# Side-chain swaps in an antibody Fv against ThiS

This site on the bacterial sulfur carrier protein ThiS poses a problem of mixed chemistry. A binder must cover hydrophobic side chains on strands and a glycine-rich tail while accommodating the acidic and basic residues around them. All structures and binding effects described here were computed, not measured.

Target: MVCVKVNGRQETLPENYTITQLLSQKELDASYVVVQLNFEIIERSLLSETILNEGDQLEILKFLGGG

Starting Fv: VH: QVQLVQSGAEVKKPGSSVKVSCKASGGTSDYYAITWVRQAPGQGLEYLGYIMMVDGYSTYNEKFKGRVTITADKSTSTAYMELSSLRSEDTAVYYCARNDAEKLGENYNTEVWGQGTMVTVSS VL: DVVMTQSPLSLPVTLGQPASISCRSSQSLLDSEGDNYLNWFQQRPGQSPRRLIYKASIRDSGVPDRFSGSGSGTDFTLKISRVEAEDVGVYYCMQTRHSPLTFGQGTKLEIK

Predicted complex (target, then binder):
């Protein structure tokens, strides 16, 4: 288990957990969000390959509420 | 205060294409999306697609089967909607609307609409 | 596609009286955070649409407090506590929970 901060809140996630898996857990459609990991926008093609590590800081920005 | 100004009315022949522009002014952020909606005369509203200005990602209503293309020029804060293979059924007012990004858990966002662009498809 | 069904489609109302518009969705609009992704729009004759309500119940800035939204999941209501002459127009609900975004058919509000 790893601890990640998501939109300012601590969350405990499984090891090897991707951003795509986190979005799916939150029932968010990737086509309606932008993700910043440690203050950098993550390209959409990389969401399924980007693993969340201990101490990562994630901001999920939603545009139309689709999800 | 944000304003959206759309390009002027167009008259097109069937089979041609139209490209409508939507210029945003007065904003302070690139974290917004432009949504395209149309309204045929006397009819309701229909979603076409949208684009996120921050990264240029666009998504479309599958009903249009690849006839619609939505792009943006971030340097001029302008979004474009192009509809190809025009038919008489595509006669409508085309609107753009802007929505600012919202963090999860917050209850604030802003929405602004353009004035609309009449597109008439006639033989 | 999520089907949005409004009723009534035509709503004649006497000035100063309340009005109520129903919107039902074919799928739940409730997300895991408890938010309902249902918006209400007003389109006055000859004008662009204007959002009145988002997330089912939150009024946009500058929208009079006589407008209120309620409901959750699949059943939603827009209420106008006292109809004024400027409220004439067509009202639409729209869901933003599922792709593609879809609108209701519209409800035309008229003064008797």
């Amino acid at each position: 288990m790893v601890c990640v901060k998501v939109n300012g809140r601590q969350e405990t996630l499984p090891e090897n957990y991707t951003i795509t898996q986190l979005l799916s857990q939150k029932e968010l459609d990737a086509s309606y969000v932008v993700v910043q990991l440690n203050f950098e926008i993550i390209e959409r093609s990389l969401l399924s390959e980007t693993i969340l590590n201990e101490g990562d800081q994630l901001e999920i920005l939603k545009f139309l509420g689709g999800g | 205060q944000v304003q959206l100004v759309q390009s002027g009315a167009e008259v097109k022949k069937p089979g041609s294409s139209v490209k409508v522009s939507c210029k945003a002014s007065g904003g302070t952020s690139d974290y917004y999306a432009i949504t395209w909606v149309r309204q045929a005369p006397g009819q309701g509203l229909e979603y076409l697609g949208y684009i996120m200005m921050v990264d240029g990602y666009s998504t479309y209503n599958e009903k249009f089967k690849g006839r619609v293309t939505i792009t943006a020029d971030k340097s001029t804060s302008t979004a474009y909607m192009e509809l190809s293979s025009l038919r008489s059924e595509d006669t409508a007012v085309y609107y753009c609307a802007r929505n600012d990004a919202e963090k999860l858990g917050e209850n604030y966002n802003t929405e602004v609409w353009g004035q609309g662009t009449m597109v008439t498809v006639s033989s | 596609d999520v089907v949005m069904t409004q009723s009534p489609l035509s709503l004649p109302v006497t000035l100063g009286q309340p009005a109520s518009i129903s919107c039902r969705s074919s799928q739940s609009l409730l997300d895991s955070e408890g938010d309902n992704y249902l918006n209400w729009f007003q389109q006055r004759p000859g004008q662009s649409p204007r959002r009145l309500i988002y997330k089912a119940s939150i009024r946009d800035s500058g929208v009079p407090d006589r407008f209120s939204g309620s409901g959750s999941g699949t059943d939603f209501t827009l209420k106008i506590s006292r109809v004024e002459a400027e409220d004439v127009g067509v009202y639409y609900c729209m869901q933003t929970r599922h792709s593609p975004l879809t609108f209701g058919q519209g409800t035309k509000l008229e003064i008797k």

Numbering is sequential along each chain. H: and L: mark the binder's heavy and light chains, and unprefixed residues belong to ThiS. Each design was built on and compared with the template, the best design so far.

## Design 1: H:Y50F + H:V54S

These two CDR-H2 swaps left the modelled interface about level with the starting template. H:Phe50 lacked the hydroxyl that had hydrogen-bonded to the Ser31 backbone, and it kept Tyr32 but lost Leu64. H:Ser54, like the valine before it, only grazed the target.

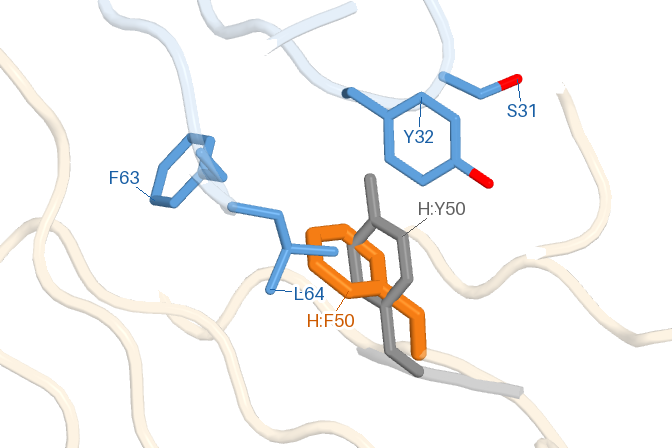
H:Y50F near Ser31, Tyr32 and Leu64, with the old side chain gray, the new one orange and target residues blue. Only one of the repeated predictions is pictured each time, with dashes for its possible hydrogen bonds; some don't hold up in repeat predictions, and the text doesn't count them.

## Design 2: H:Y32T + L:Y37F

Replacing these two tyrosines made no clear difference. L:Phe37 gave up a hydrogen bond to Lys62 and contact with Gly65, perhaps offset by new packing elsewhere against Leu61 and Leu64. Heavy position 32 remained at the fringe of Phe63.

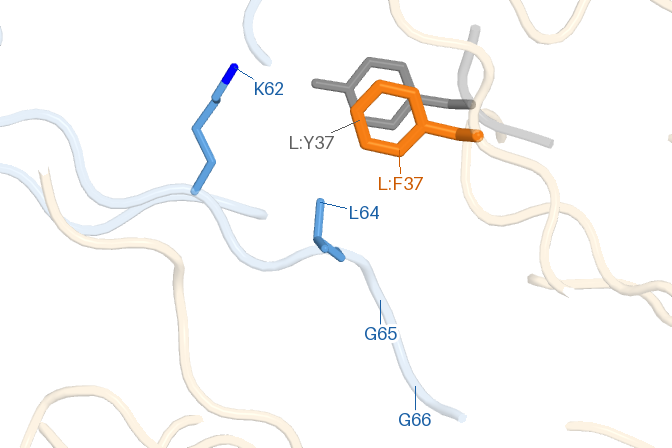
L:Y37F beside Lys62, Leu64 and Gly65.

## Design 3: H:Y57L + H:A101L

With leucine at both positions, the modelled interface held steady. In CDR-H3, H:Leu101 reached Val34, Leu61 and Lys62 as well as alanine's sole partner, Phe63. H:Leu57 in CDR-H2 kept Arg44 but lost Ser31, so gains and losses may have cancelled.

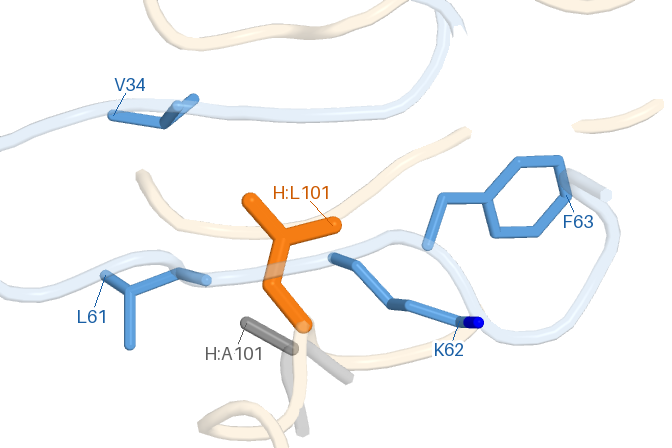
H:A101L among Val34, Leu61, Lys62 and Phe63.

## Design 4: H:T59H

Histidine at this CDR-H2 position was essentially neutral. H:Thr59 had no stable target contact, and the larger ring only brushed Ser31.

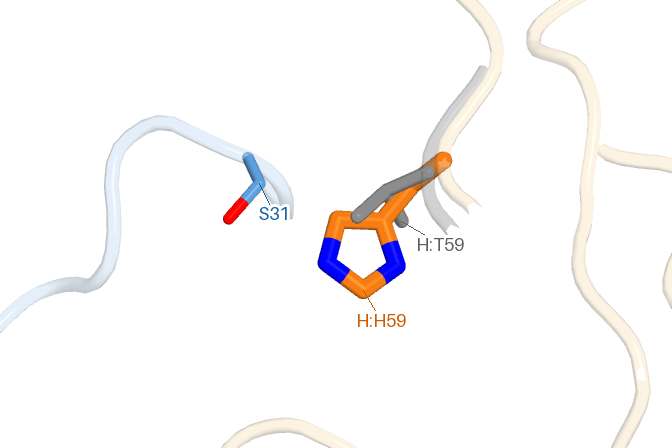
H:T59H near Ser31.

## Design 5: L:S32D

Aspartate in CDR-L1 left the modelled interface much as it was. L:Ser32 had hydrogen-bonded to the Lys26 backbone, whereas L:Asp32 lay against Glu27. Pairing two negative charges brought no evident net penalty.

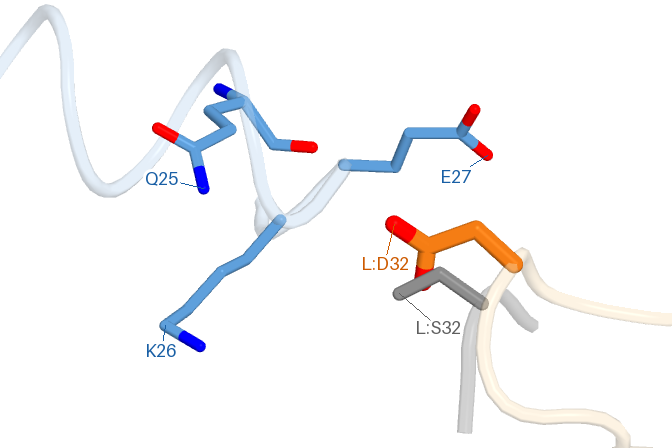
L:S32D beside Gln25, Lys26 and Glu27.

## Design 6: L:S32E

Glutamate at the same position also changed little. The longer acid made the same trade, exchanging the Lys26 hydrogen bond for contact with the like-charged Glu27.

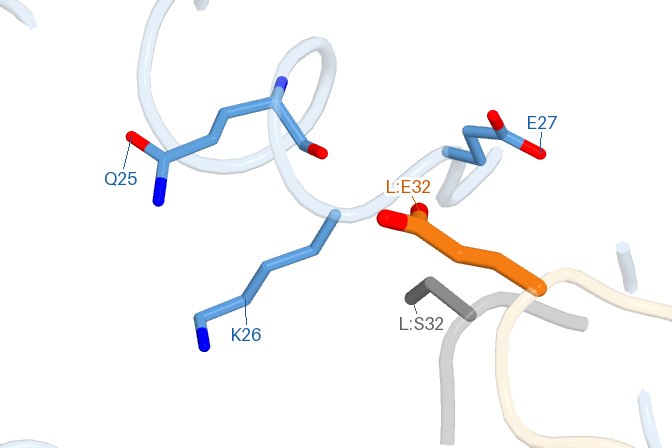
L:S32E beside Gln25, Lys26 and Glu27.

## Design 7: H:M52Q + H:Y57L

This CDR-H2 pair performed about as well as the template. Of methionine's partners, Tyr32, Val33, Arg44 and Phe63, the polar H:Gln52 retained only Phe63. H:Leu57 lost Ser31, and the salt bridge from H:Asp55 to Arg44 disappeared. H:Thr59 may have compensated by touching Ser31 and hydrogen-bonding to Arg44.

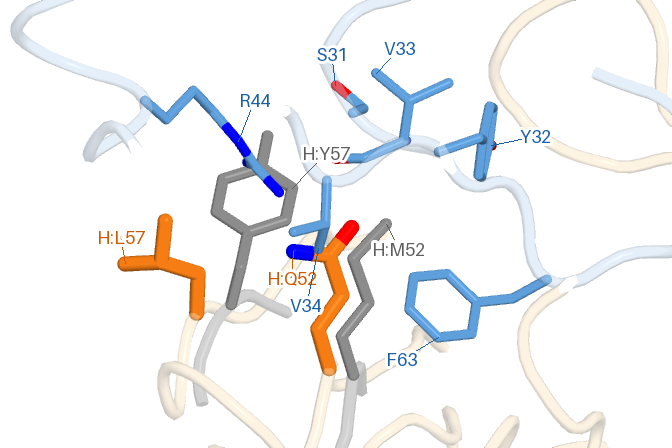
H:M52Q + H:Y57L with Ser31, Tyr32, Val33, Arg44 and Phe63.

## Design 8: H:K103V

Valine in place of this CDR-H3 lysine had no appreciable effect. A salt bridge to Glu59 and packing against Leu61 dwindled to glancing contacts, suggesting that the ion pair contributed little. The starting Fv was still the template.

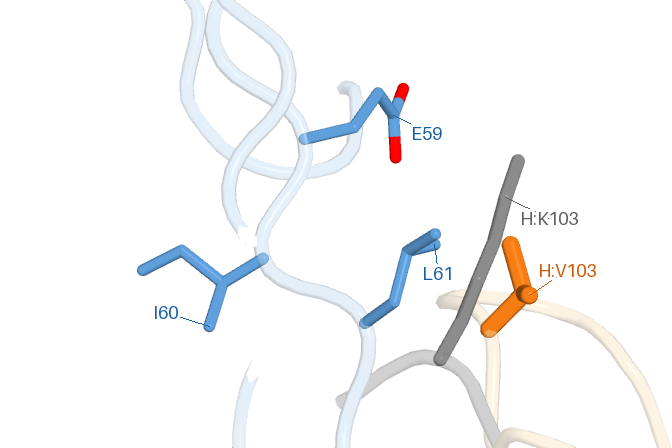
H:K103V near Glu59, Ile60 and Leu61.

## Design 9: H:Y50F + L:S32L

The modelled interface improved with these two swaps, and both entered the template. H:Phe50 lost the Ser31 hydrogen bond but held Tyr32 and Leu64. L:Leu32 replaced serine's hydrogen bond with packing against Lys26 and Glu27, whose aliphatic stems can suit a nonpolar neighbor. Design 1 hints that leucine mattered more, but neither swap was tested alone.

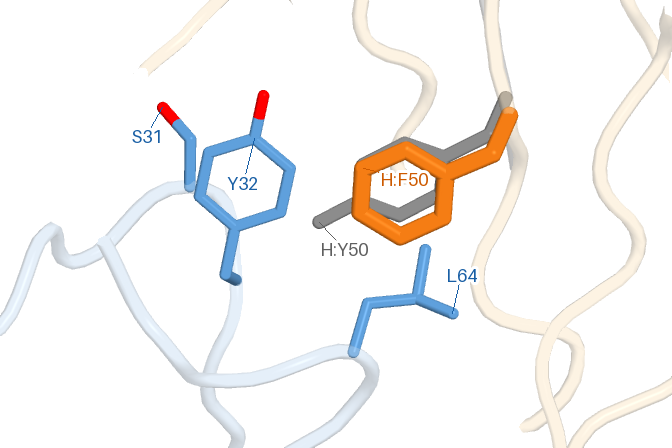
H:Y50F with Ser31, Tyr32 and Leu64.

## Design 10: H:Y57H

Histidine improved the modelled interface and was carried forward. H:His57 preserved tyrosine's packing against Ser31 and Arg44 and added a hydrogen bond to Arg44. A compact ring with an acceptor nitrogen plausibly suited this polar edge. Elsewhere, H:Leu104 gained contact with Asn7.

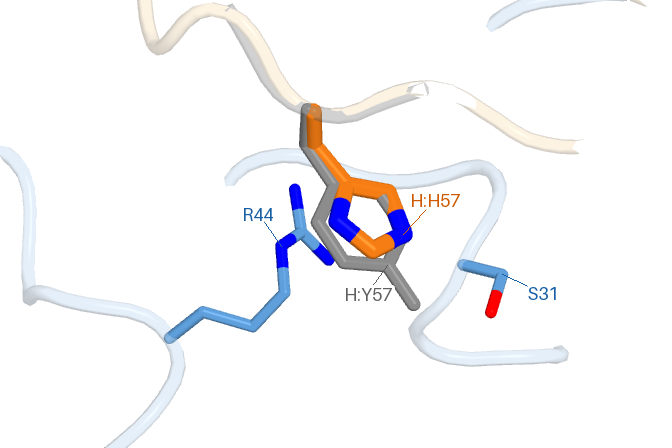
H:Y57H beside Ser31 and Arg44.

## Design 11: H:H57K + H:K103A

The modelled interface deteriorated with this pair, which was dropped. H:Lys57 lost Ser31 and the hydrogen bond while placing a positive charge against Arg44. H:Ala103 scarcely reached Leu61, where lysine had rested. Either swap could have been responsible.

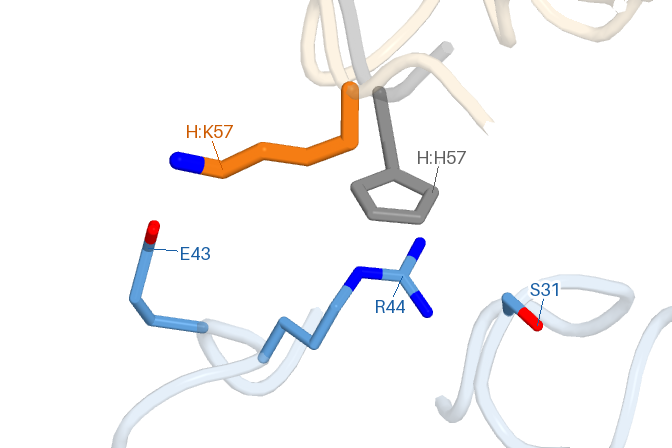
H:H57K near Ser31, Glu43 and Arg44.

## Design 12: H:H57W

Tryptophan alone made the modelled interface deteriorate, so histidine stayed. The indole still covered Ser31 and Arg44 but formed no hydrogen bond, suggesting that ring packing could not replace histidine's polar contact.

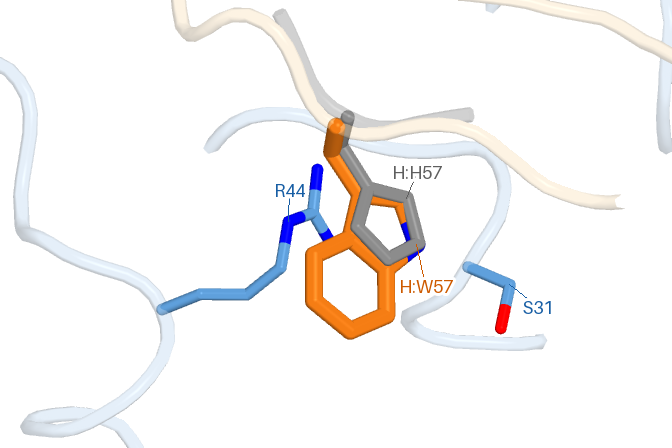
H:H57W beside Ser31 and Arg44.

## Design 13: H:H57L + H:E111M

These swaps gave a poorer modelled interface and were not kept. H:Leu57 touched Arg44 but lost both the hydrogen bond and Ser31. Neither residue at heavy position 111 had a lasting target contact, making the loss of histidine the likelier cause.

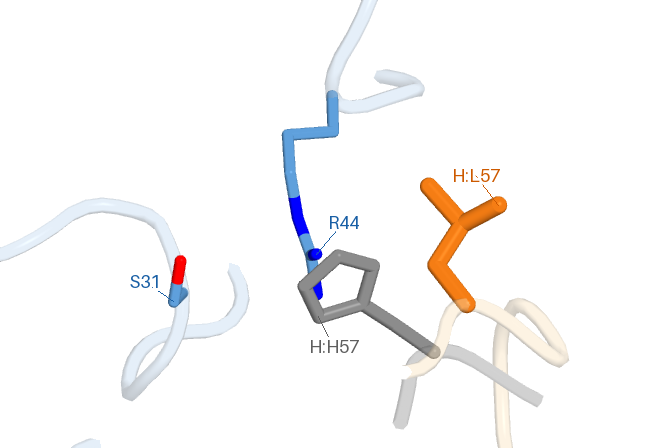
H:H57L beside Ser31 and Arg44.

## Design 14: H:V54F + H:L104I

With these two hydrophobic swaps, the modelled interface deteriorated and the template stood. H:Phe54 kept valine's contact with Val34, while H:Ile104 met Ile60 and Lys62 instead of Asn7. H:Tyr31 lost its Gln36 hydrogen bond and Leu61 packing, so the cost may have been indirect.

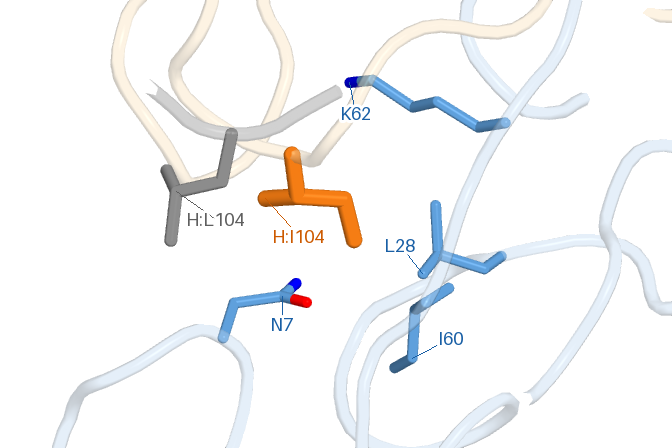
H:L104I near Asn7, Leu28, Ile60 and Lys62, with the old binder overlaid on the new pose.

## Design 15: H:A101L + L:S99R

Together these swaps improved the modelled interface, giving a new template. H:Leu101 again spanned Val34, Leu61, Lys62 and Phe63, apparently filling space that alanine had left open. In CDR-L3, L:Arg99 exchanged serine's contacts with Tyr32, including a hydrogen bond, for a salt bridge to Asp29. H:Phe50 and H:Asn99 also gained contact with Phe63. The benefit could not be assigned to either swap alone.

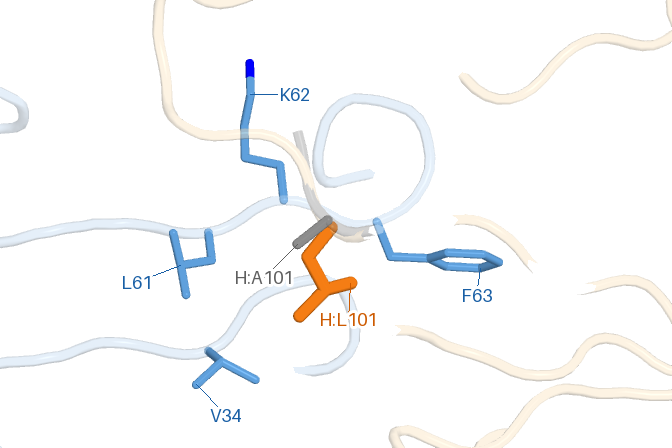
H:A101L with Val34, Leu61, Lys62 and Phe63.

## Design 16: H:K103N + L:R97L

Removing these two basic side chains made the modelled interface deteriorate, and both were retained in the template. L:Leu97 lost arginine's salt bridge to Glu27 and its hydrogen bond to the Gly67 backbone, while H:Asn103 only skimmed Leu61. Since valine had been tolerated at heavy position 103 in an earlier template, arginine was probably the greater loss.

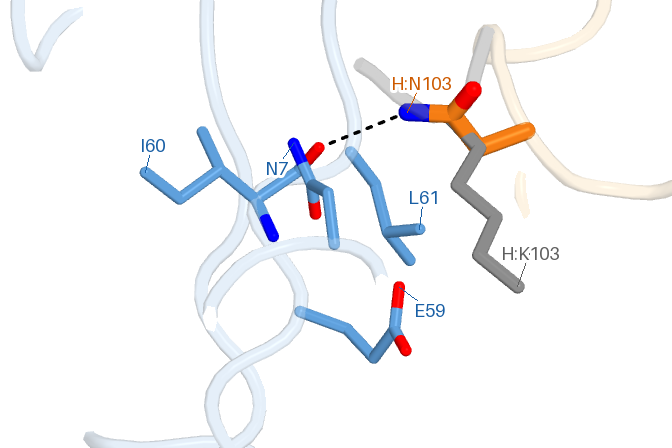
H:K103N near Asn7, Glu59 and Leu61.

## Design 17: H:A33W

The modelled interface deteriorated sharply with tryptophan in CDR-H1, and the swap was discarded. H:Trp33 kept alanine's contact with Phe63 and reached Gly66, but H:Phe50, H:Met52 and H:Leu101 all lost Phe63. The bulky indole appeared to disrupt the pocket around that ring.

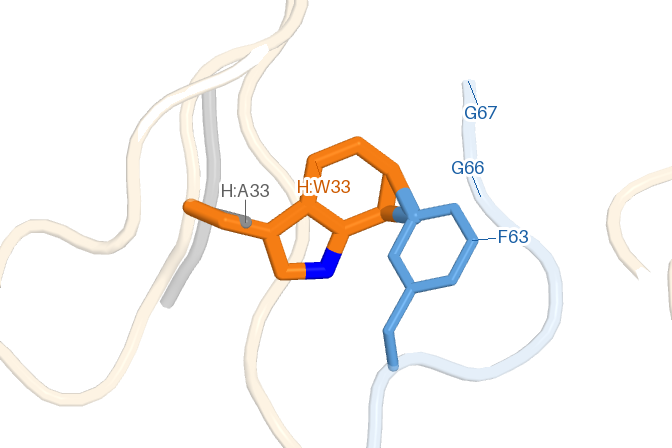
H:A33W beside Phe63, Gly66 and Gly67.

## Design 18: H:D55W + L:L101Y

These two aromatic swaps caused a large deterioration in the modelled interface and were set aside. H:Trp55 lay against Ile41 and Arg44 but could not replace aspartate's salt bridge. L:Tyr101 made only faint contact with Tyr32, where leucine had packed. H:Tyr31 also lost Gln36 and Leu61, and H:Phe50 lost Phe63, suggesting a wider disturbance from one or both swaps.

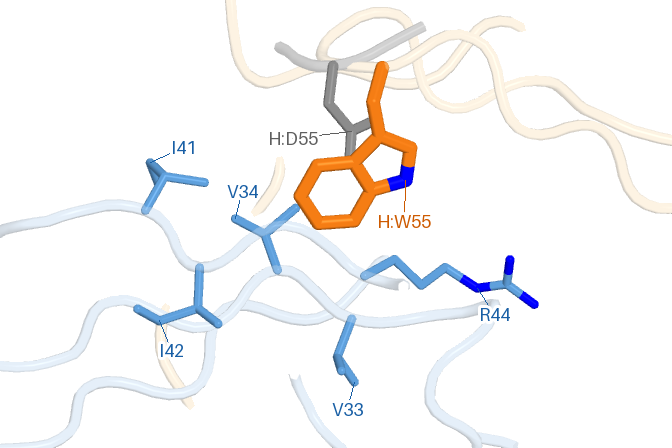
H:D55W near Val34, Ile41 and Arg44.

## The final Fv

Design 15 was the best overall, carrying H:Y50F + H:Y57H + H:A101L + L:S32L + L:S99R. Its modelled interface was far better than the starting one and was predicted with confidence.

Final Fv: VH: QVQLVQSGAEVKKPGSSVKVSCKASGGTSDYYAITWVRQAPGQGLEYLGFIMMVDGHSTYNEKFKGRVTITADKSTSTAYMELSSLRSEDTAVYYCARNDLEKLGENYNTEVWGQGTMVTVSS VL: DVVMTQSPLSLPVTLGQPASISCRSSQSLLDLEGDNYLNWFQQRPGQSPRRLIYKASIRDSGVPDRFSGSGSGTDFTLKISRVEAEDVGVYYCMQTRHRPLTFGQGTKLEIK

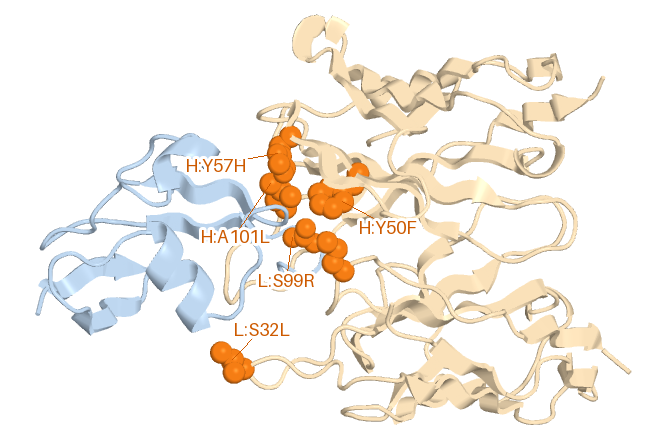
The final complex, with ThiS pale blue, the Fv pale orange and side chains that differ from the start as orange spheres.

## What ThiS wants from a binder

The predictions favor a fitted, largely hydrophobic pocket around Phe63, with a small H:Ala33 leaving room for H:Phe50, H:Met52 and H:Leu101. Beside it, CDR-H3 made backbone hydrogen bonds to Ile60 and Lys62, H:Tyr31 bonded to Gln36, and L:Leu101 covered Tyr32.

At the rim, they favor histidine at heavy position 57, which both packed and hydrogen-bonded, initially to Arg44 and in the final model to Ser31. The preferred combination also placed a nonpolar L:Leu32 along Lys26 and Glu27 and matched charges: H:Asp55 with Arg44, L:Arg97 with Glu27, and L:Arg99 with Asp29.

They argue against bulk at heavy position 33 and against replacing H:His57 with a side chain that only packs. On the evidence of paired swaps, they also discourage trading the salt bridges of H:Asp55 or L:Arg97 for hydrophobic side chains.